Researcher: The target is the ribonuclease VapC from Mesorhizobium, and the binder is a 64-residue minibinder.

Target: MLVLDASILVKLFRDEPDSPLAKAAVIHCAERRIAHLAPGLALYEVLSVALHYGVPFDIPVRLIAALKKTGFRFIEPNAEDLNKAEAIATTKTSAHGFPALADSIYHAMAIVRNGTFLTADKRHFDRTRTFGGVQLLAEWRPD

Starting binder: SSEADKARVRQLVEQAKNAGTPEEAERFLEEALRKYPAVMTGHQRATIEFMLLFAQIDAMQRRQ

In silico complex, binder last:
Amino acid sequence: MLVLDASILVKLFRDEPDSPLAKAAVIHCAERRIAHLAPGLALYEVLSVALHYGVPFDIPVRLIAALKKTGFRFIEPNAEDLNKAEAIATTKTSAHGFPALADSIYHAMAIVRNGTFLTADKRHFDRTRTFGGVQLLAEWRPD
Amino acid sequence: SSEADKARVRQLVEQAKNAGTPEEAERFLEEALRKYPAVMTGHQRATIEFMLLFAQIDAMQRRQ
Repeated sequence: MLVLDASILVKLFRDEPDSPLAKAAVIHCAERRIAHLAPGLALYEVLSVALHYGVPFDIPVRLIAALKKTGFRFIEPNAEDLNKAEAIATTKTSAHGFPALADSIYHAMAIVRNGTFLTADKRHFDRTRTFGGVQLLAEWRPD
Repeated sequence: SSEADKARVRQLVEQAKNAGTPEEAERFLEEALRKYPAVMTGHQRATIEFMLLFAQIDAMQRRQ
């Protein structure tokens, strides 16, 4: 199973160099019936990006509705998820400071469910890769 | 013939993935939805509709 963050969801409607890879990953999840999810926080981050770039909200809203029909779900973190997120978010890394709380929640949800947090955020990956359960989009492959 | 129709749907989806333009991808996916809905599961239909939306958004962005 995968946890998707806002950076992946944004690439589904923004034309970025790695957007084809994000689309391939999500299509692969749909076709192979691989569970894929995000917390509701991700939606608000996506809409914030849409506002920044002048994209009408109809575009990401329609895209996410269609994605849900393929098995994507919004799942809120429970107490176990939040405890793990605190451990990630308070990890001292001398090179890059502390992980952001939102990314730490996504990552924790993946770890608790024995899945993978798929992200394009290299900073978070570098800070937290020792926890496992995180993969850079650039390194994603269909199997 | 049901098996032939299922195989054609898989072929159209693969052609859409390999299309050189989003407009070509749209045509393949629209053909699958129009001609072969009877052999699709609800999940397959949802997946094809999702891919069609990608192609539509990409086509719109190319015209801007």

What is the site like?

Modeller: It is mostly helical, with hydrophobic residues such as Ile27, Leu63 and Leu67 alongside charged ones such as Lys23, Glu31 and Arg62. The binder meets it mainly through its third helix. All structures and binding effects here are computed, not measured.

Researcher: With the starting binder as the reference, the first round puts histidine in place of Thr47 and tryptophan in place of Leu53. What happens?

Modeller: The pair is predicted to be strongly deleterious. Thr47 grazed the target's Ala30, Glu31 and Thr70, and Leu53 lay against its Arg62 and Leu63. Both replacements are bulkier, but no reliable bound arrangement emerges to show what goes wrong.

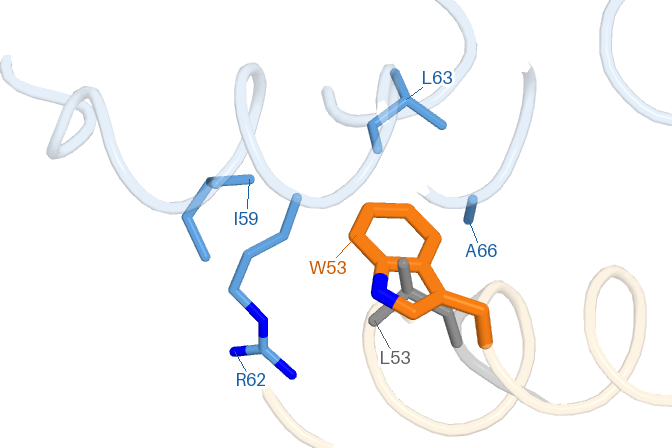
Tryptophan in place of Leu53 near Arg62 and Leu63, with the old side chain gray, the new orange and target residues blue. Dashes in these pictures mark polar contacts in a single prediction; the text goes by what most predictions agree on, which may be fewer bonds.

Researcher: What about isoleucine in place of Gln61?

Modeller: It is predicted to be neutral. Glutamine's hydrogen bond to the backbone of the target's Phe13 gives way to a glancing contact, so that bond seems dispensable.

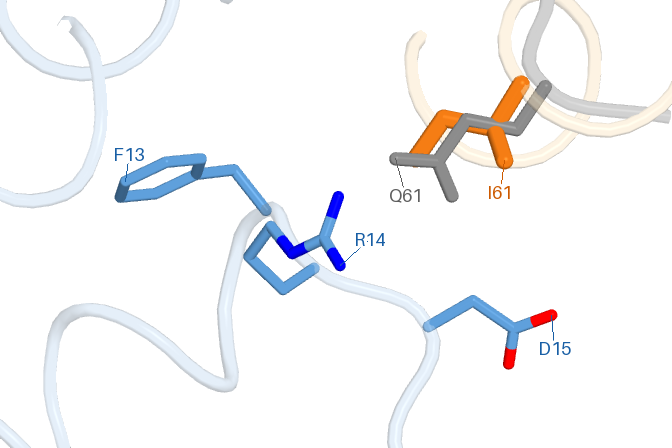
Isoleucine in place of Gln61, by the target's Phe13 and Asp15.

Researcher: And alanine in place of Val9?

Modeller: That also looks neutral in silico. Neither residue, in the first helix, holds any lasting contact with the target.

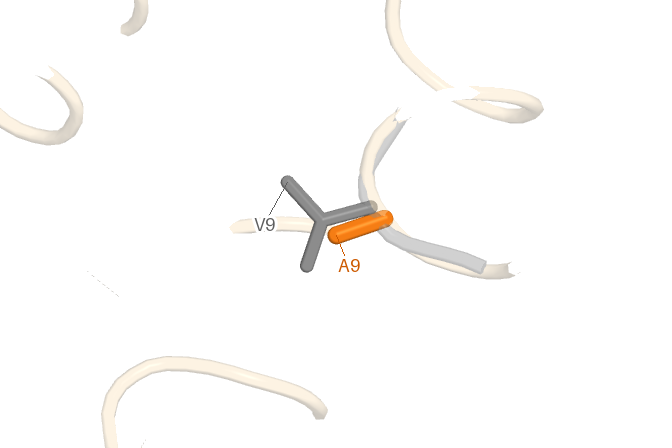
Alanine in place of Val9, with no target residue close enough to draw.

Researcher: Tryptophan in place of Leu53, with glutamate in place of Gln61?

Modeller: Expect a much weaker binder. Tryptophan keeps the target's Leu63 but loses Arg62, and glutamate drops the Phe13 hydrogen bond. Since losing that bond was harmless before, the large ring is the likelier cause.

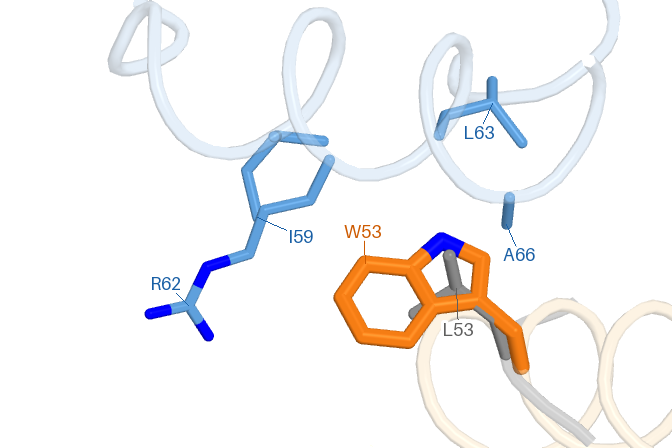
Tryptophan in place of Leu53, by the target's Arg62 and Leu63.

Researcher: Isoleucine in place of Met40, with glutamate in place of Gln56?

Modeller: This outperforms in silico and becomes the reference. Gln56 only brushed the target's Arg62, whereas glutamate forms a salt bridge with it. Loop position 40 stays clear of the target. The binder's Ile57 also gains contact with Phe13, though its Glu14 nears the like-charged Glu31. The bridge is a plausible cause, but neither substitution is tested alone.

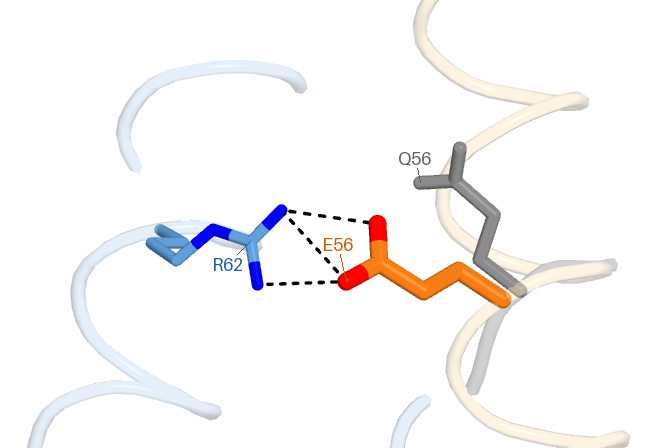
Glutamate in place of Gln56, by the target's Arg62.

Researcher: Histidine in place of Lys17, with arginine in place of His43?

Modeller: Together they underperform badly in silico. In the first helix, Lys17's salt bridge to the target's Glu31 becomes a hydrogen bond. Arg43 swaps a backbone hydrogen bond with Ala30 for one with Thr70, and brings positive charge beside Arg33. Both changes plausibly worsen the charge match.

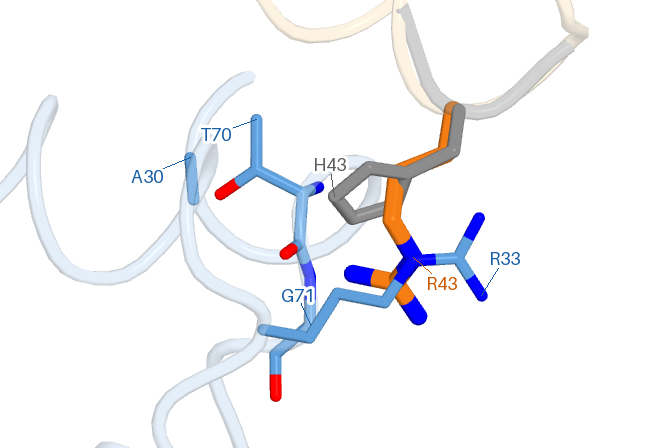
Arginine in place of His43, by the target's Ala30, Arg33 and Thr70.

Researcher: How does valine in place of Ile57 fare?

Modeller: The prediction is neutral. Though a carbon smaller, valine still reaches the target's Phe13 and Ile59.

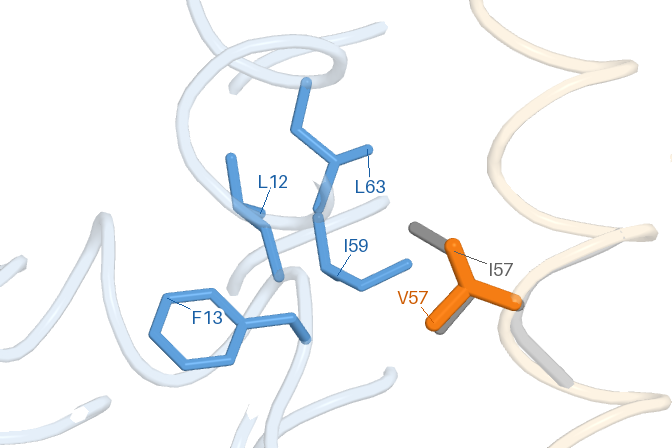
Valine in place of Ile57, by the target's Phe13 and Ile59.

Researcher: Aspartate in place of Leu53, with phenylalanine in place of Ile57?

Modeller: That is predicted to be highly deleterious. Phe57 retains isoleucine's partners, but the short, charged Asp53 only skims the target's Leu63 and Ala66, and the Glu56 bridge to Arg62 disappears. Losing hydrophobic cover over Leu63 may contribute.

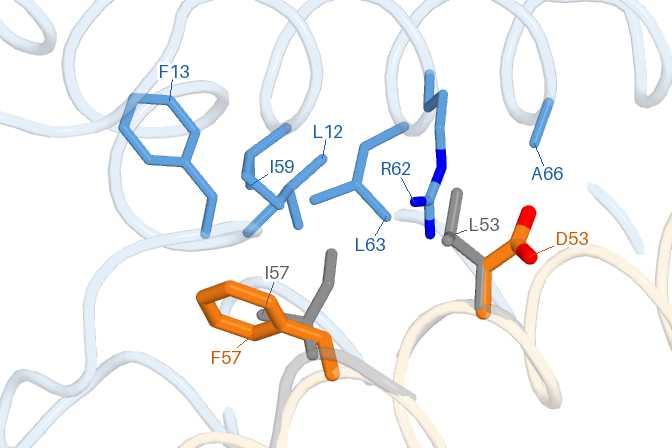
Aspartate in place of Leu53 and phenylalanine in place of Ile57, by the target's Phe13, Ile59 and Leu63.

Researcher: Methionine in place of Lys17, with phenylalanine in place of Leu53?

Modeller: A far weaker binder is expected. Uncharged methionine forfeits the bridge to the target's Glu31, and the binder's Ile57 slips off Ile59. Phe53 keeps both of leucine's partners, so the lost bridge is the more visible suspect, though the ring may also fit poorly.

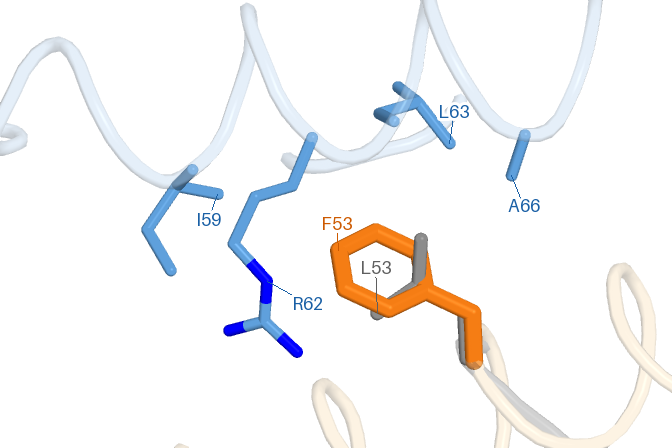
Phenylalanine in place of Leu53, by the target's Arg62 and Leu63.

Researcher: Valine in place of Thr47, with phenylalanine in place of Gln61?

Modeller: The pair is predicted to be neutral. Valine, shaped much like threonine, stays on the target's Ala30 and adds Thr70. Phe61 gives up the hydrogen bond and hardly meets Phe13.

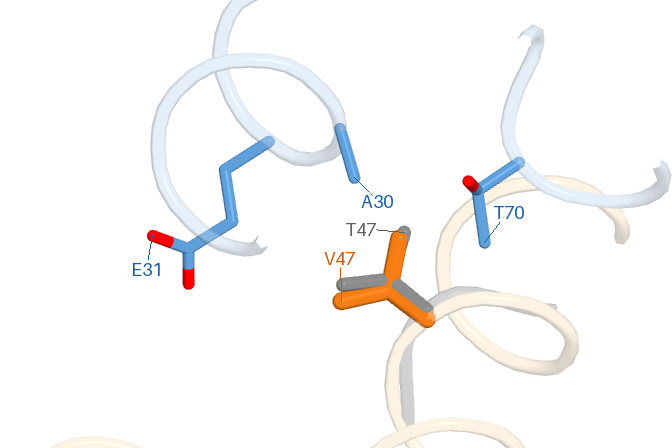
Valine in place of Thr47, by the target's Ala30 and Thr70.

Researcher: And phenylalanine in place of Met60?

Modeller: It matches the reference in silico. Methionine's contact with the target's Ile59 goes, as does Ile57's with Phe13, suggesting that both are peripheral.

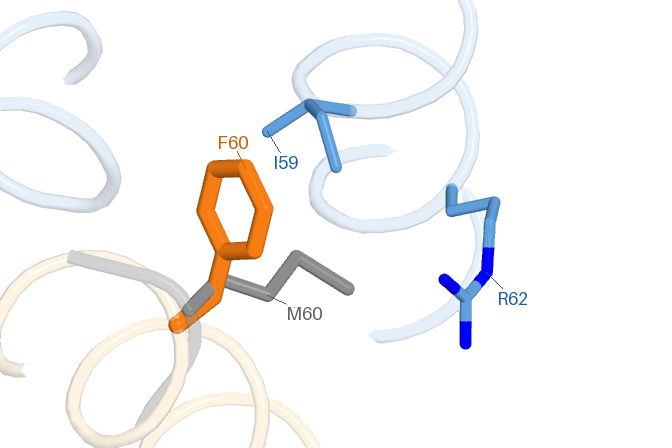
Phenylalanine in place of Met60, by the target's Ile59 and Arg62.

Researcher: Tyrosine in place of Thr47, with leucine in place of Glu56?

Modeller: This is expected to be a much weaker binder. Leucine cannot bridge to the target's Arg62, while tyrosine extends from Ala30 to Glu31, in a spot that may prefer something small. Either could be responsible.

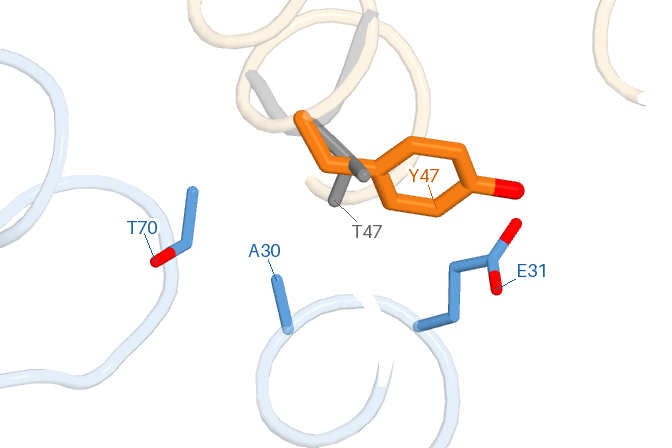
Tyrosine in place of Thr47, by the target's Ala30 and Glu31.

Researcher: What does tyrosine in place of Phe50 do?

Modeller: It is predicted to be severely deleterious. Phenylalanine nestled among the target's Val26, Leu63, Ala66, Leu67 and Thr70. Tyrosine loses Leu63, adds Ile27 and Ala30, and hydrogen-bonds to the backbone of Val26 and Ile27. Those gains apparently cannot pay for a longer, more polar group in a largely hydrophobic pocket.

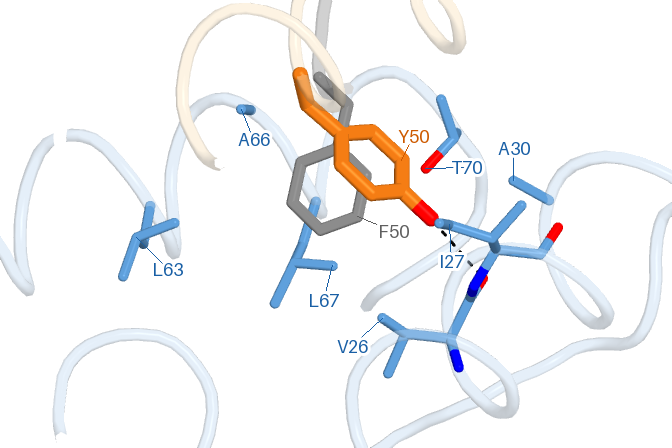
Tyrosine in place of Phe50, among the target's Val26, Ile27 and Leu67.

Researcher: Phenylalanine in place of Met51?

Modeller: It underperforms in silico. Both side chains rest on the target's Ile27, so direct contacts don't explain it. The binder's Ile57 shifts from Phe13 toward Leu63, hinting that the rigid ring unsettles the helix's seating.

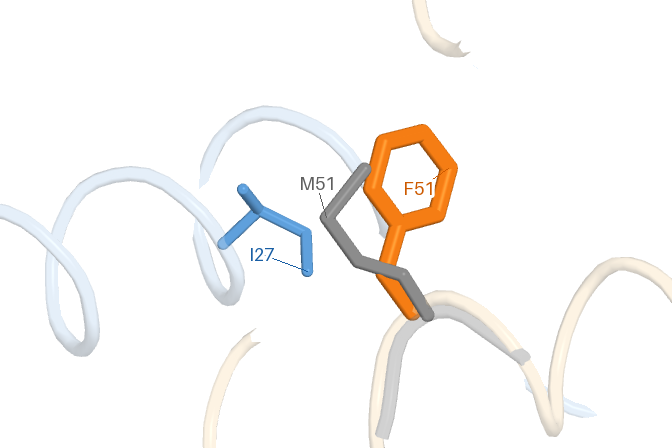
Phenylalanine in place of Met51, by the target's Ile27.

Researcher: Aspartate in place of His43, with asparagine in place of Gln61?

Modeller: The predicted effect is neutral. Aspartate gives up the target's Ala30 and Thr70 but forms a salt bridge with Arg33, perhaps an even trade. Asparagine preserves the hydrogen bond to Phe13.

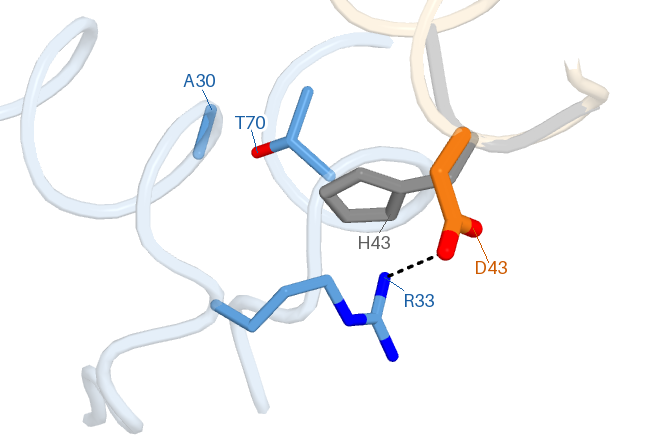
Aspartate in place of His43, by the target's Ala30, Arg33 and Thr70.

Researcher: Glutamate in place of Leu53, with arginine in place of Glu56?

Modeller: These are predicted to be deleterious. Glu53 takes over the bridge to the target's Arg62 but abandons Leu63, and Arg56 finds no steady partner. Relocating the bridge seemingly doesn't make up for the lost packing.

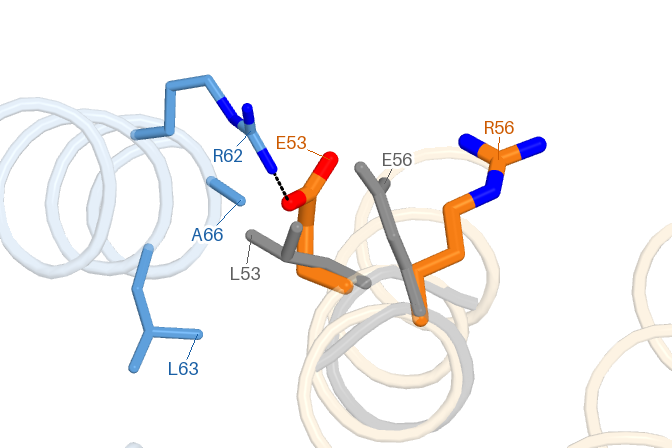
Glutamate in place of Leu53 and arginine in place of Glu56, by the target's Arg62 and Leu63.

Researcher: Isoleucine in place of Leu53, with threonine in place of Gln61?

Modeller: A weaker binder is expected. Isoleucine holds the target's Leu63 but misses Arg62, and threonine leaves the interface. Given position 61's tolerance, isoleucine's different branching is the likelier problem.

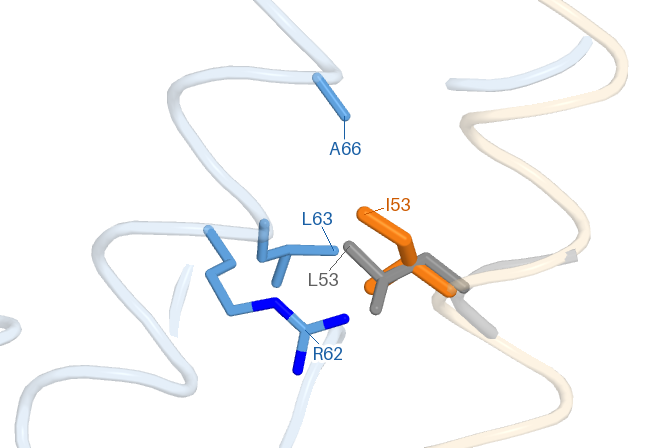
Isoleucine in place of Leu53, by the target's Arg62 and Leu63.

Researcher: And leucine in place of Phe50?

Modeller: It is predicted to be beneficial and becomes the reference. Leucine keeps the target's Ala66, Leu67 and Thr70 while releasing Val26 and Leu63. Together with the tyrosine result, this suggests a pocket that suits a compact nonpolar side chain, even with fewer contacts.

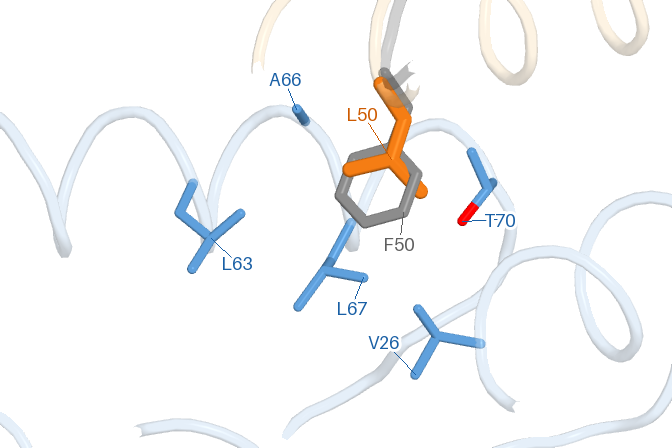
Leucine in place of Phe50, among the target's Ala66, Leu67 and Thr70.

Researcher: Which design is best overall?

Modeller: The one carrying Ile40, Leu50 and Glu56. It outperforms the start in silico, with a confidently modelled interface.

Final binder: SSEADKARVRQLVEQAKNAGTPEEAERFLEEALRKYPAVITGHQRATIELMLLFAEIDAMQRRQ

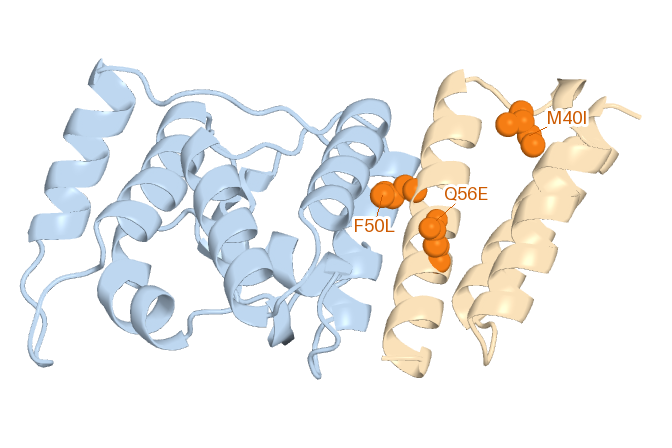
The final complex, with the target pale blue, the binder pale orange and side chains that differ from the start as orange spheres.

Researcher: So what does this target want from a binder?

Modeller: The predictions favor a hydrophobic face on the third helix: leucine at 50 against the target's Ala66, Leu67 and Thr70, methionine at 51 on Ile27, and leucine at 53 on Arg62 and Leu63. Phe54, never varied, completes it against Leu12, Val26 and their neighbours.

Around that face they favor complementary charges: the binder's Lys17 with Glu31, Glu56 with Arg62, and the untested Asp58 with Lys23. Position 43 accepts histidine or aspartate, 47 accepts threonine or valine, and 57, 60 and 61 show some latitude.

They disfavor tyrosine at 50 and phenylalanine at 51. Large rings at 47, arginine at 43, and replacing Lys17, Leu53 or Glu56 also look best avoided, though that evidence comes only from paired substitutions.